# Side chains at an antibody interface with Cas2

The starting design is an antibody Fv set against the helices of the CRISPR-associated endoribonuclease Cas2 from Deinococcus.

Target: MTGRREVVVAFDTPSDRRRRRFTRLVSRYGVRVQRSVFLLSGSAAELRGVWAELERVVDPAVDLLLMTAVVPGAWWQAGAVRALDVPLVAAF

Starting design: VH: QVQLVQSGAEVKKPGASVKVSCKASGYTFTDYIINWVRQATGQGLEWMGWMKLTTGSTGYAQKFQGRVTMTRNTSISTAYMELSSLRSEDTAVYYCAREEYGKDDDDYYGMDVWGQGTTVTVSS VL: QSVLTQPPSVSAAPGQKVTISCSGSSSNIGRHEVYWYQQLPGTAPKLLIYSDSNRPSGIPDRFSGSKSGTSATLGITGLQTGDEADYYCGTFELSDGYSFVFGGGTKLTVL

Predicted starting complex, target first:
Amino acid sequence: MTGRREVVVAFDTPSDRRRRRFTRLVSRYGVRVQRSVFLLSGSAAELRGVWAELERVVDPAVDLLLMTAVVPGAWWQAGAVRALDVPLVAAF
Amino acid sequence: QVQLVQSGAEVKKPGASVKVSCKASGYTFTDYIINWVRQATGQGLEWMGWMKLTTGSTGYAQKFQGRVTMTRNTSISTAYMELSSLRSEDTAVYYCAREEYGKDDDDYYGMDVWGQGTTVTVSS
Amino acid sequence: QSVLTQPPSVSAAPGQKVTISCSGSSSNIGRHEVYWYQQLPGTAPKLLIYSDSNRPSGIPDRFSGSKSGTSATLGITGLQTGDEADYYCGTFELSDGYSFVFGGGTKLTVL
Repeated sequence: MTGRREVVVAFDTPSDRRRRRFTRLVSRYGVRVQRSVFLLSGSAAELRGVWAELERVVDPAVDLLLMTAVVPGAWWQAGAVRALDVPLVAAF
Repeated sequence: QVQLVQSGAEVKKPGASVKVSCKASGYTFTDYIINWVRQATGQGLEWMGWMKLTTGSTGYAQKFQGRVTMTRNTSISTAYMELSSLRSEDTAVYYCAREEYGKDDDDYYGMDVWGQGTTVTVSS
Repeated sequence: QSVLTQPPSVSAAPGQKVTISCSGSSSNIGRHEVYWYQQLPGTAPKLLIYSDSNRPSGIPDRFSGSKSGTSATLGITGLQTGDEADYYCGTFELSDGYSFVFGGGTKLTVL
């Protein structure tokens, strides 16, 4: 696959609604590696499209949004991230 | 009354430009995205691009890159689409449509309110 | 040439049911939500279904949407002559950068 890239997307937002929207958008192209941090894979065109979708949603006054290229296998990761990704049913 | 009211019909010659306006009322203009969609006579809908009204950011369909410019004037709640280097195949009805967030669980309404359309005729 | 393929026309009698298909690919319908628009003769399109299956306020429940794999379906029951219109599916496509794509449209005739 020529042109395939990997990027990390991270976001920070005070809005639960926008956070869920960002998560839904990025999960179509990648996997969660931490709360609000995702590793995405796609062509350059697909990743530009993902950025456009994220930008359409972002509130530039209060949100933070980052997408950066990564070198496959050149990062460090530890811990039990998958256990923290399980949806929580609210109990009162 | 949420509505989008567009400028009137235009007749243009090939090579000219046209600028269509779309005035919003009944809601907070800058909280939304405006899309532009056109439809040639007897043809389907063709998406042209979007503008995020709070920032002025745009994305254009590849077919129209270099010929379309979308702008807005937030003080009068008006969006504009300008198409340059017109050809006869640009003869169409041009619509603006706002894009609204969904109401529950990040549902996305898509283009929920449309303008009445602006007929642009390009003839030599 | 539409990225999303719809039948050019469908017809049924008043009171009957009809379905309108929309076939796409893994890069569009397979990854993104599907929208349906109704265009009555001489009017602007109107949002009919959003997010695969949801109806905006004012759309009767005889209009329904569903999605499976890379295909979507609009269902209309209890057909009325006023349902005679063009119907367009639409969704997002990112394989060539961000875009929104419409199907070619389906003309519904109520006979």

Structures and outcomes alike are computed predictions, with no experiment to confirm them. Binder residues carry H: or L: for the heavy or light chain, target residues have no prefix, and numbering is sequential along each chain.

The design surrounds R56: H:I33, H:W50, H:K52 and L:Y98 pack against it, and H:E99 pairs with its charge. The light chain also covers Y29 and the helical stretch from E46 to E53, while CDR-H3 reaches R21, R24 and V57. Each mutant is made from, and compared with, the best design so far, called the incumbent.

## 1. H:K52W

H:K52, in CDR-H2, lies against R56 and hydrogen-bonds to the backbone of E55, R56 and V58. With tryptophan here, predicted binding is much weaker.

The mutant cannot be placed reliably on the target, so its contacts are unknown. Lysine's charged tip probably suits the carbonyls exposed where this helix ends, an arrangement a bulky indole cannot reproduce.

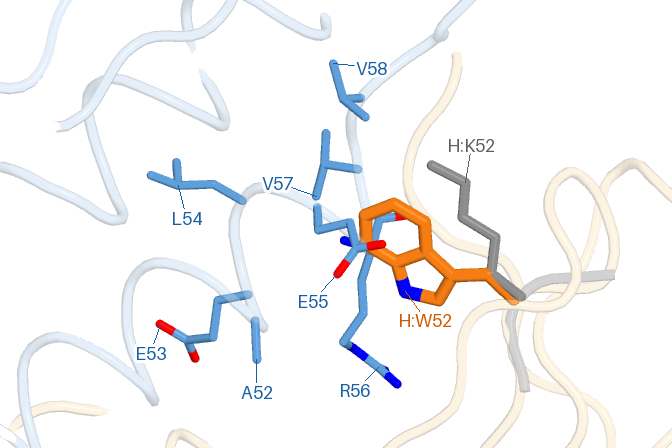
H:K52W laid onto the incumbent's pose near E55, R56 and V58, with the old side chain gray, the new one orange and target residues blue. Dashes in these pictures mark polar contacts in a single prediction; the text counts only contacts that most of the models share.

## 2. L:F92L

L:F92, in CDR-L3, only grazes E53 and R56. Leucine makes predicted binding much stronger, and this mutant becomes the incumbent.

L:L92 packs against E53. In CDR-H3, the backbones of H:G102 and H:D106 gain hydrogen bonds to R18 and R17 respectively, and H:K103 pairs with D59. The H:Y108 hydrogen bond to R56 and the L:E33 salt bridge to R28 disappear. The smaller side chain may let the whole Fv settle more favorably.

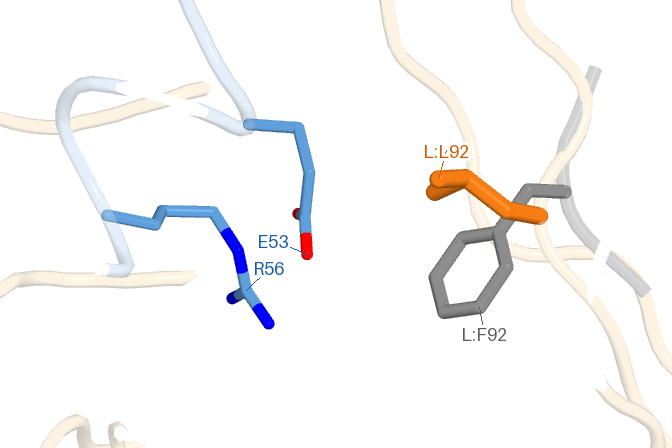
L:F92L beside E53 and R56.

## 3. L:S95R

L:S95 sits in CDR-L3, at the fringe of S43, A45 and E46. Substituting arginine leaves predicted binding about the same, and serine stays.

Arginine merely brushes the same residues and forms no salt bridge with E46. A nearby opposite charge does not guarantee a pairing.

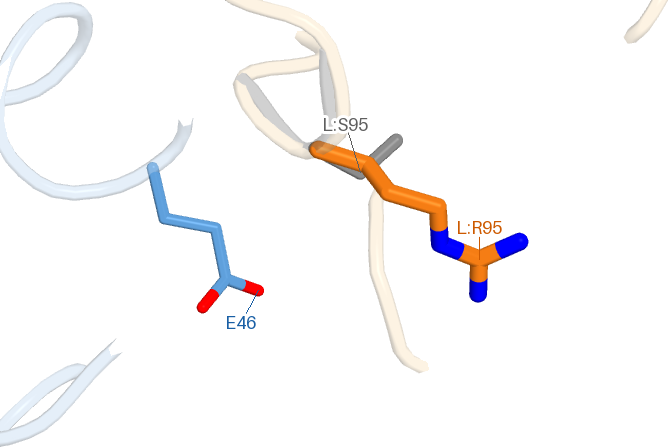
L:S95R near E46.

## 4. H:Y101F

H:Y101, in CDR-H3, now rests on V57 and V58, and phenylalanine removes only its hydroxyl. Predicted binding is essentially unchanged, so the incumbent stands.

The ring keeps its contact with V57 but not V58. The hydroxyl appears to contribute little.

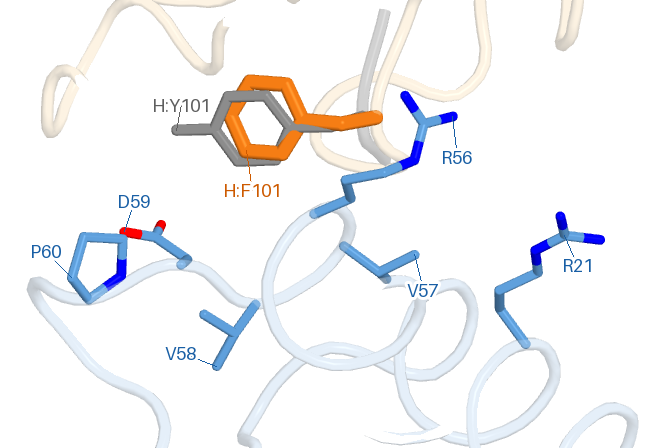
H:Y101F with R21 and the stretch from R56 to P60.

## 5. L:Y98D

L:Y98, in CDR-L3, lies across A52, E53 and R56 and hydrogen-bonds to the last two. Aspartate in its place gives much weaker predicted binding.

No dependable pose emerges, so the reason must be inferred from chemistry. Aspartate gives up the ring's surface and reach, and may bring a negative charge too close to E53.

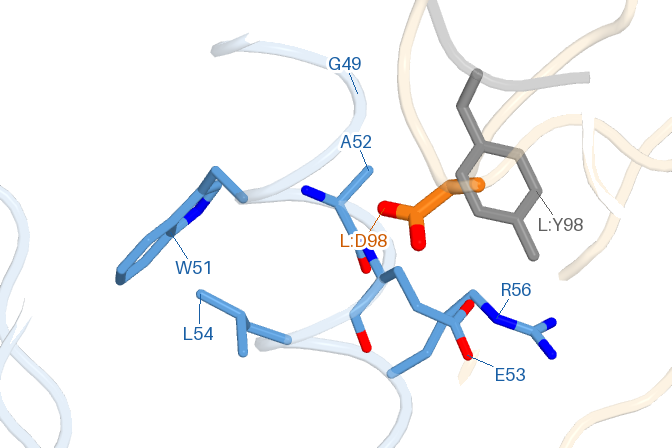
L:Y98D laid onto the incumbent's pose near A52, E53 and R56.

## 6. L:L94W

L:L94, also in CDR-L3, fits against Y29, G49 and V50. When it becomes tryptophan, predicted binding is much weaker.

The indole keeps those contacts and adds L25 and E53, and L:E33 regains its salt bridge with R28. However, L:L92 leaves E53 and H:D106 loses its bond to R17. The large ring probably crowds the patch, touching more of the target while disturbing the fit elsewhere.

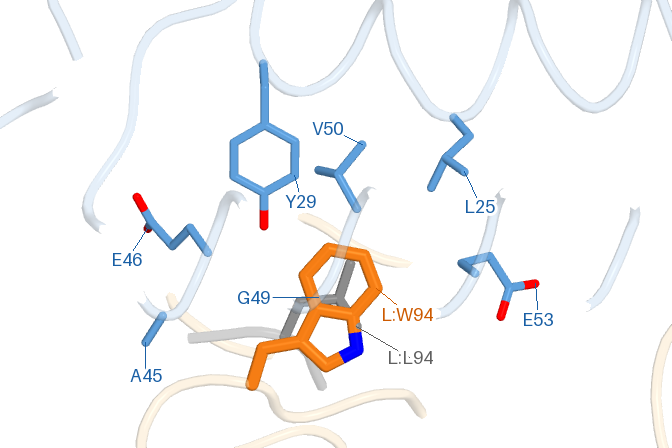
L:L94W among L25, Y29, G49, V50 and E53.

## 7. L:Y98I

Isoleucine offers a branched hydrocarbon in place of the tyrosine that spans A52, E53 and R56. Predicted binding comes out much weaker.

L:I98 makes no lasting contact with the target, and a new contact between H:T55 and P60 does not compensate. Hydrophobicity alone seems insufficient without tyrosine's length and hydrogen bonding.

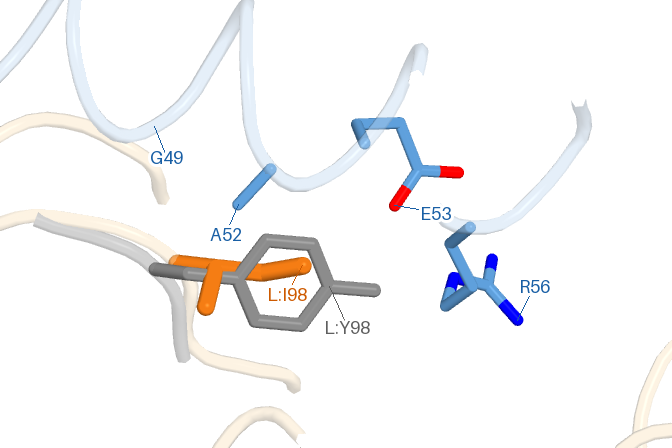
L:Y98I with G49, A52, E53 and R56.

## 8. L:L92H

Histidine replaces the leucine that sits against E53. Predicted binding is weaker, and leucine is retained.

Like the original phenylalanine, histidine only skims E53 and R56. L:Y98 loses its hydrogen bond to E53 and L:H32 its packing on Y29, although H:K103 gains packing on D59 and L:G97 a backbone bond to A45. Both flat rings seem to fit this space less well than leucine.

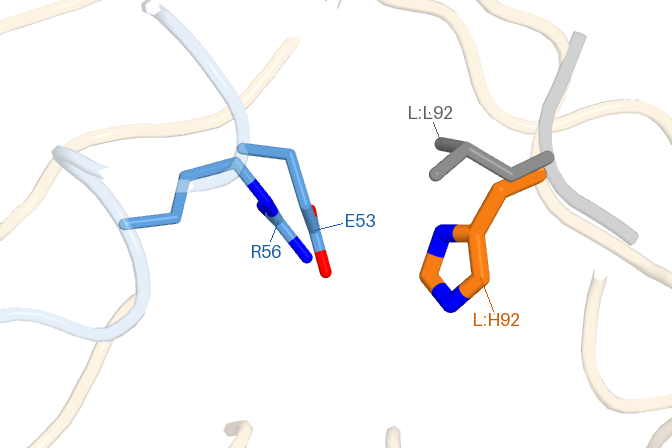
L:L92H next to E53 and R56.

## 9. H:E100P

H:E100, in CDR-H3, forms a salt bridge with R17. With proline, predicted binding is stronger, and the substitution joins L:F92L in the incumbent.

Proline itself has no persistent target contact. Elsewhere, H:T55 meets P60, H:Y108 meets V57, and L:E33 pairs with R21. By restricting the backbone, proline may favor a loop shape worth more than the lost salt bridge.

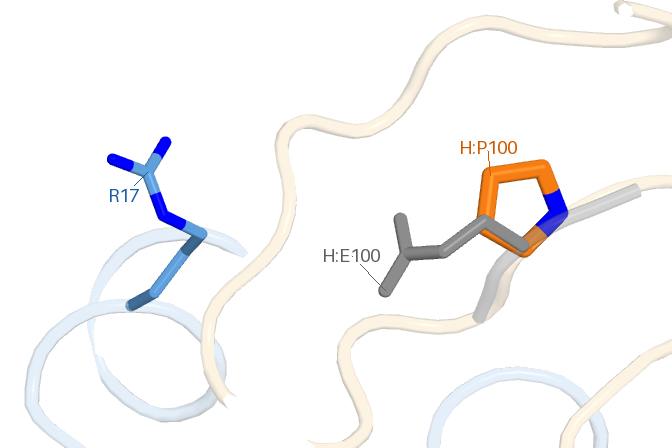
H:E100P and the target's R17.

## 10. L:R31L

L:R31, in CDR-L1, pairs with E46, leans on Y29 and hydrogen-bonds through its own backbone to R28. Changing it to leucine makes predicted binding weaker.

Leucine preserves the backbone bond and packs against R28 and Y29, but the salt bridge is gone. This site probably prefers a long side chain with a positive, hydrogen-bonding tip to one that only packs.

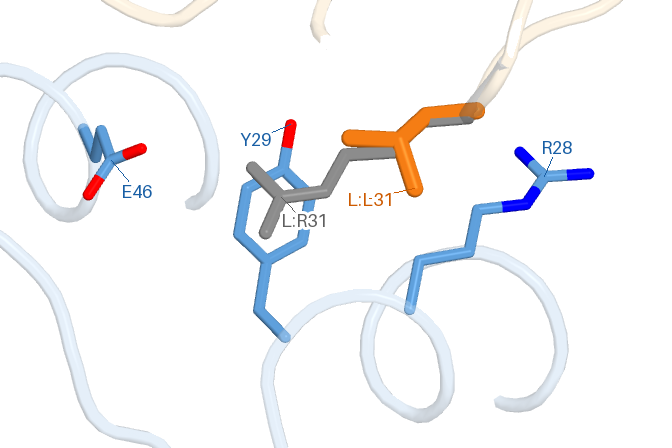
L:R31L with R28, Y29 and E46.

## 11. H:Y101V

In the incumbent, H:Y101 covers V57, V58 and D59. Shortening it to valine has little effect on predicted binding, and tyrosine stays.

Valine makes only glancing contact with R18, R21, R56 and V57. H:T55 also leaves P60, and H:G102 loses its bond to R18. The contacts do not explain why these losses cost so little.

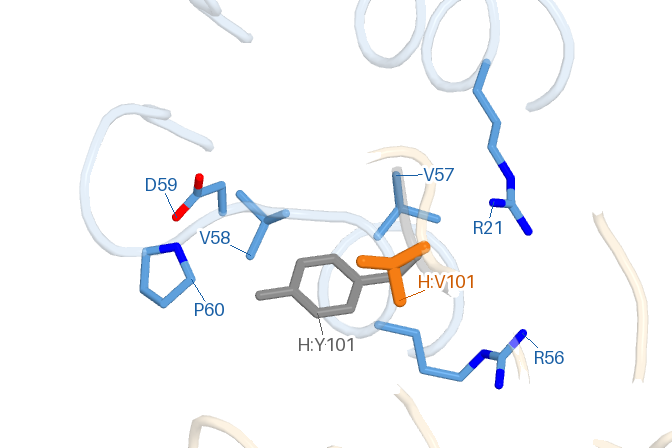
H:Y101V near R21, R56, V57, V58 and D59.

## 12. L:E33D

L:E33, in CDR-L1, forms salt bridges with R21 and R24 and packs against the latter. With the shorter aspartate, predicted binding holds about level, and the incumbent is kept.

Both salt bridges survive while the packing goes. Beside these arginines, the exact length of the acid appears unimportant.

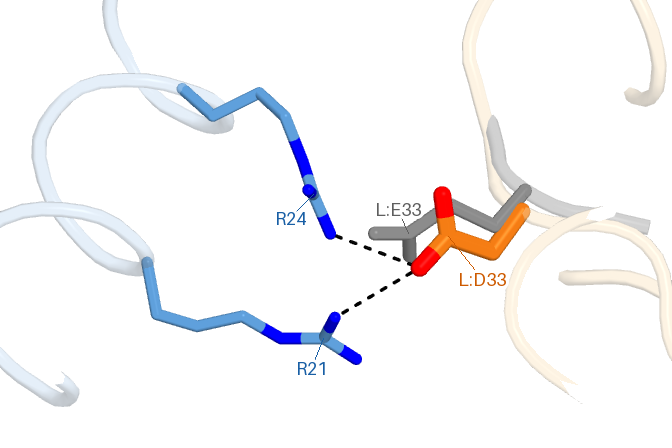
L:E33D beside R21 and R24.

## 13. L:S95H

Histidine replaces the serine that skirts S43, A45 and E46. Predicted binding scarcely moves, so the substitution is not carried forward.

The ring packs against A45, L:D96 gains a backbone bond to A45, and L:L94 and H:K103 add packing on E53 and D59 respectively. Meanwhile, heavy-chain contacts with P60, E55 and V57 are lost. The gains and losses may cancel.

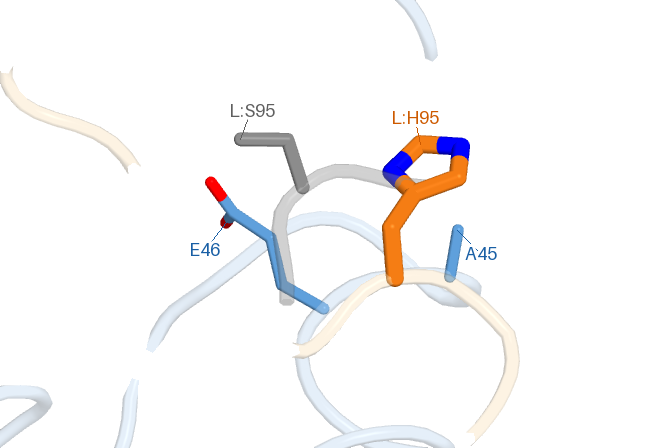
L:S95H with A45 and E46.

## 14. H:K52I

Isoleucine takes the place of the lysine that touches R56 and bonds to the backbone of E55, R56 and V58. The result is much weaker predicted binding.

H:I52 packs against E55 and R56, but its side chain cannot donate hydrogen bonds. The pose shifts, with H:T54 and H:T55 leaving P60 and H:Y101 leaving V58. Together with the tryptophan mutant, this suggests that lysine's amino group anchors the helix end.

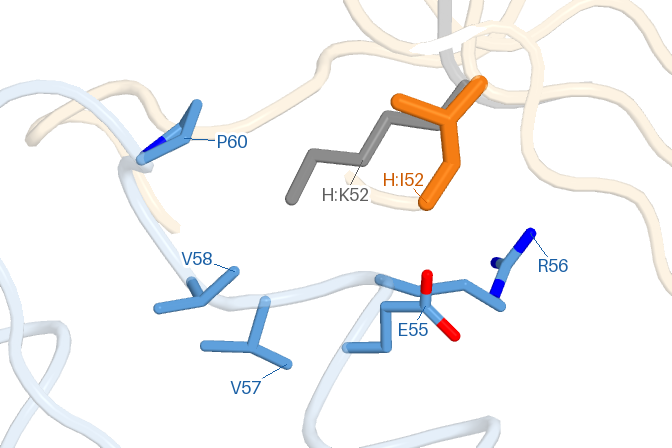
H:K52I near E55, R56, V58 and P60.

## 15. H:Y108P

H:Y108, in CDR-H3, lies against R17, R21 and V57. Proline here yields stronger predicted binding, and the mutant takes over as incumbent.

H:P108 hardly reaches R17, but its neighbors engage that arginine: the backbones of H:D104 and H:D107 hydrogen-bond to it, and H:Y109 packs against it. The salt bridges from H:D107 to R17 and from L:E33 to R21 are lost, as is the H:T55 contact with P60. The benefit probably comes from reshaping the loop around R17.

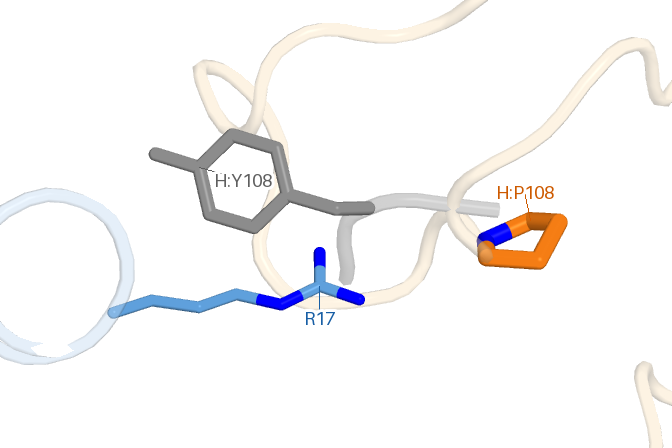
H:Y108P beside R17, with the previous binder laid onto the new pose.

## 16. L:Y98R

L:Y98 now packs against A52 and E53 and hydrogen-bonds to E53 and R56. With arginine, predicted binding is much weaker.

Arginine trades those contacts for a salt bridge with E55, and L:R31 loses its bond to the R28 backbone. Length and charge apparently cannot replace a ring that lies along the helix and presents a hydroxyl.

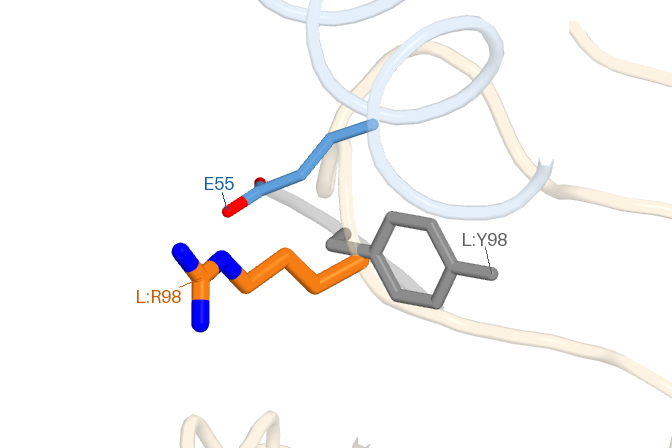
L:Y98R beside E55, with the incumbent laid onto the mutant's pose.

## 17. L:R31K

L:R31 pairs with E46, rests on R28 and Y29, and now hydrogen-bonds to the backbone of R28. Lysine gives about the same predicted binding, so arginine remains.

Lysine keeps the packing and that hydrogen bond, and adds another to R28 through its own backbone. L:G97 also gains a backbone bond to A45. The E46 salt bridge is absent, as it is with leucine, so a positive hydrogen-bond donor may matter more than that particular pairing.

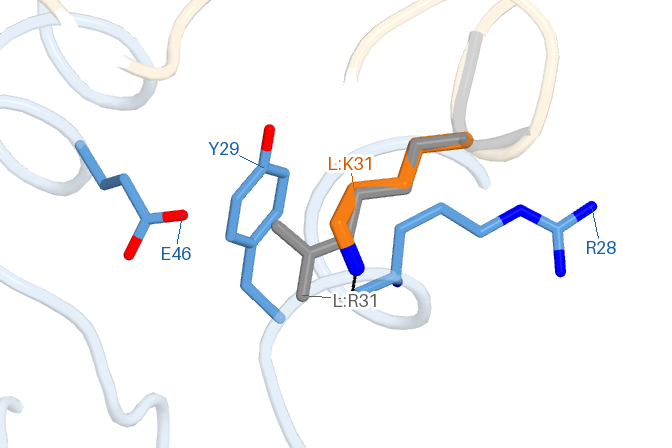
L:R31K among R28, Y29 and E46.

## 18. H:Y101F

Phenylalanine again replaces H:Y101, which contacts V57, V58 and D59 from a loop that now holds both prolines. Predicted binding shows no appreciable change, and the incumbent stands.

The ring keeps all those contacts, so the hydroxyl looks dispensable in this setting too.

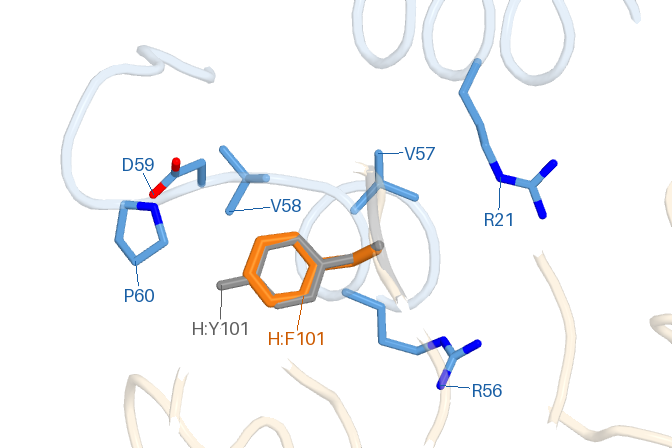
H:Y101F with R21, V57, V58 and D59.

## What this target wants from a binder

The best design of the series carries L:F92L, H:E100P and H:Y108P. Its interface is modelled with confidence, and its predicted binding is much stronger than that of the start.

Final design: VH: QVQLVQSGAEVKKPGASVKVSCKASGYTFTDYIINWVRQATGQGLEWMGWMKLTTGSTGYAQKFQGRVTMTRNTSISTAYMELSSLRSEDTAVYYCAREPYGKDDDDPYGMDVWGQGTTVTVSS VL: QSVLTQPPSVSAAPGQKVTISCSGSSSNIGRHEVYWYQQLPGTAPKLLIYSDSNRPSGIPDRFSGSKSGTSATLGITGLQTGDEADYYCGTLELSDGYSFVFGGGTKLTVL

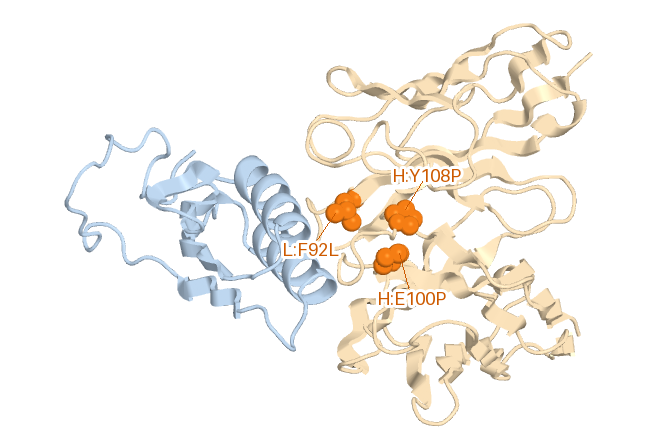
The whole final complex, with the target pale blue, the binder pale orange and the side chains that differ from the start as orange spheres.

The predictions favor a close fit along the helix that runs from A45 to V57. Lysine at H:52 bonds to the backbone at its end, and tyrosine at L:98 lies on A52 and E53 while hydrogen-bonding to E53 and R56. Leucines at L:92 and L:94 supply modestly sized packing against E53 and the Y29, G49 and V50 patch. H:I33, H:W50 and H:E99 enclose R56 in both the starting and final designs, though no mutant tests them.

Around this core, the predictions favor arginine or lysine at L:31 and accept either acid at L:33. They also favor prolines at H:100 and H:108, probably for shaping CDR-H3, whose backbone meets R17 and R18. H:101 and L:95 tolerate the substitutions tried without benefiting from them.

The changes to avoid, on these predictions, are hydrophobic replacements at H:52 or L:31, aromatic rings at L:92, a side chain as bulky as tryptophan at L:94, and loss of the tyrosine at L:98, even in exchange for a salt bridge.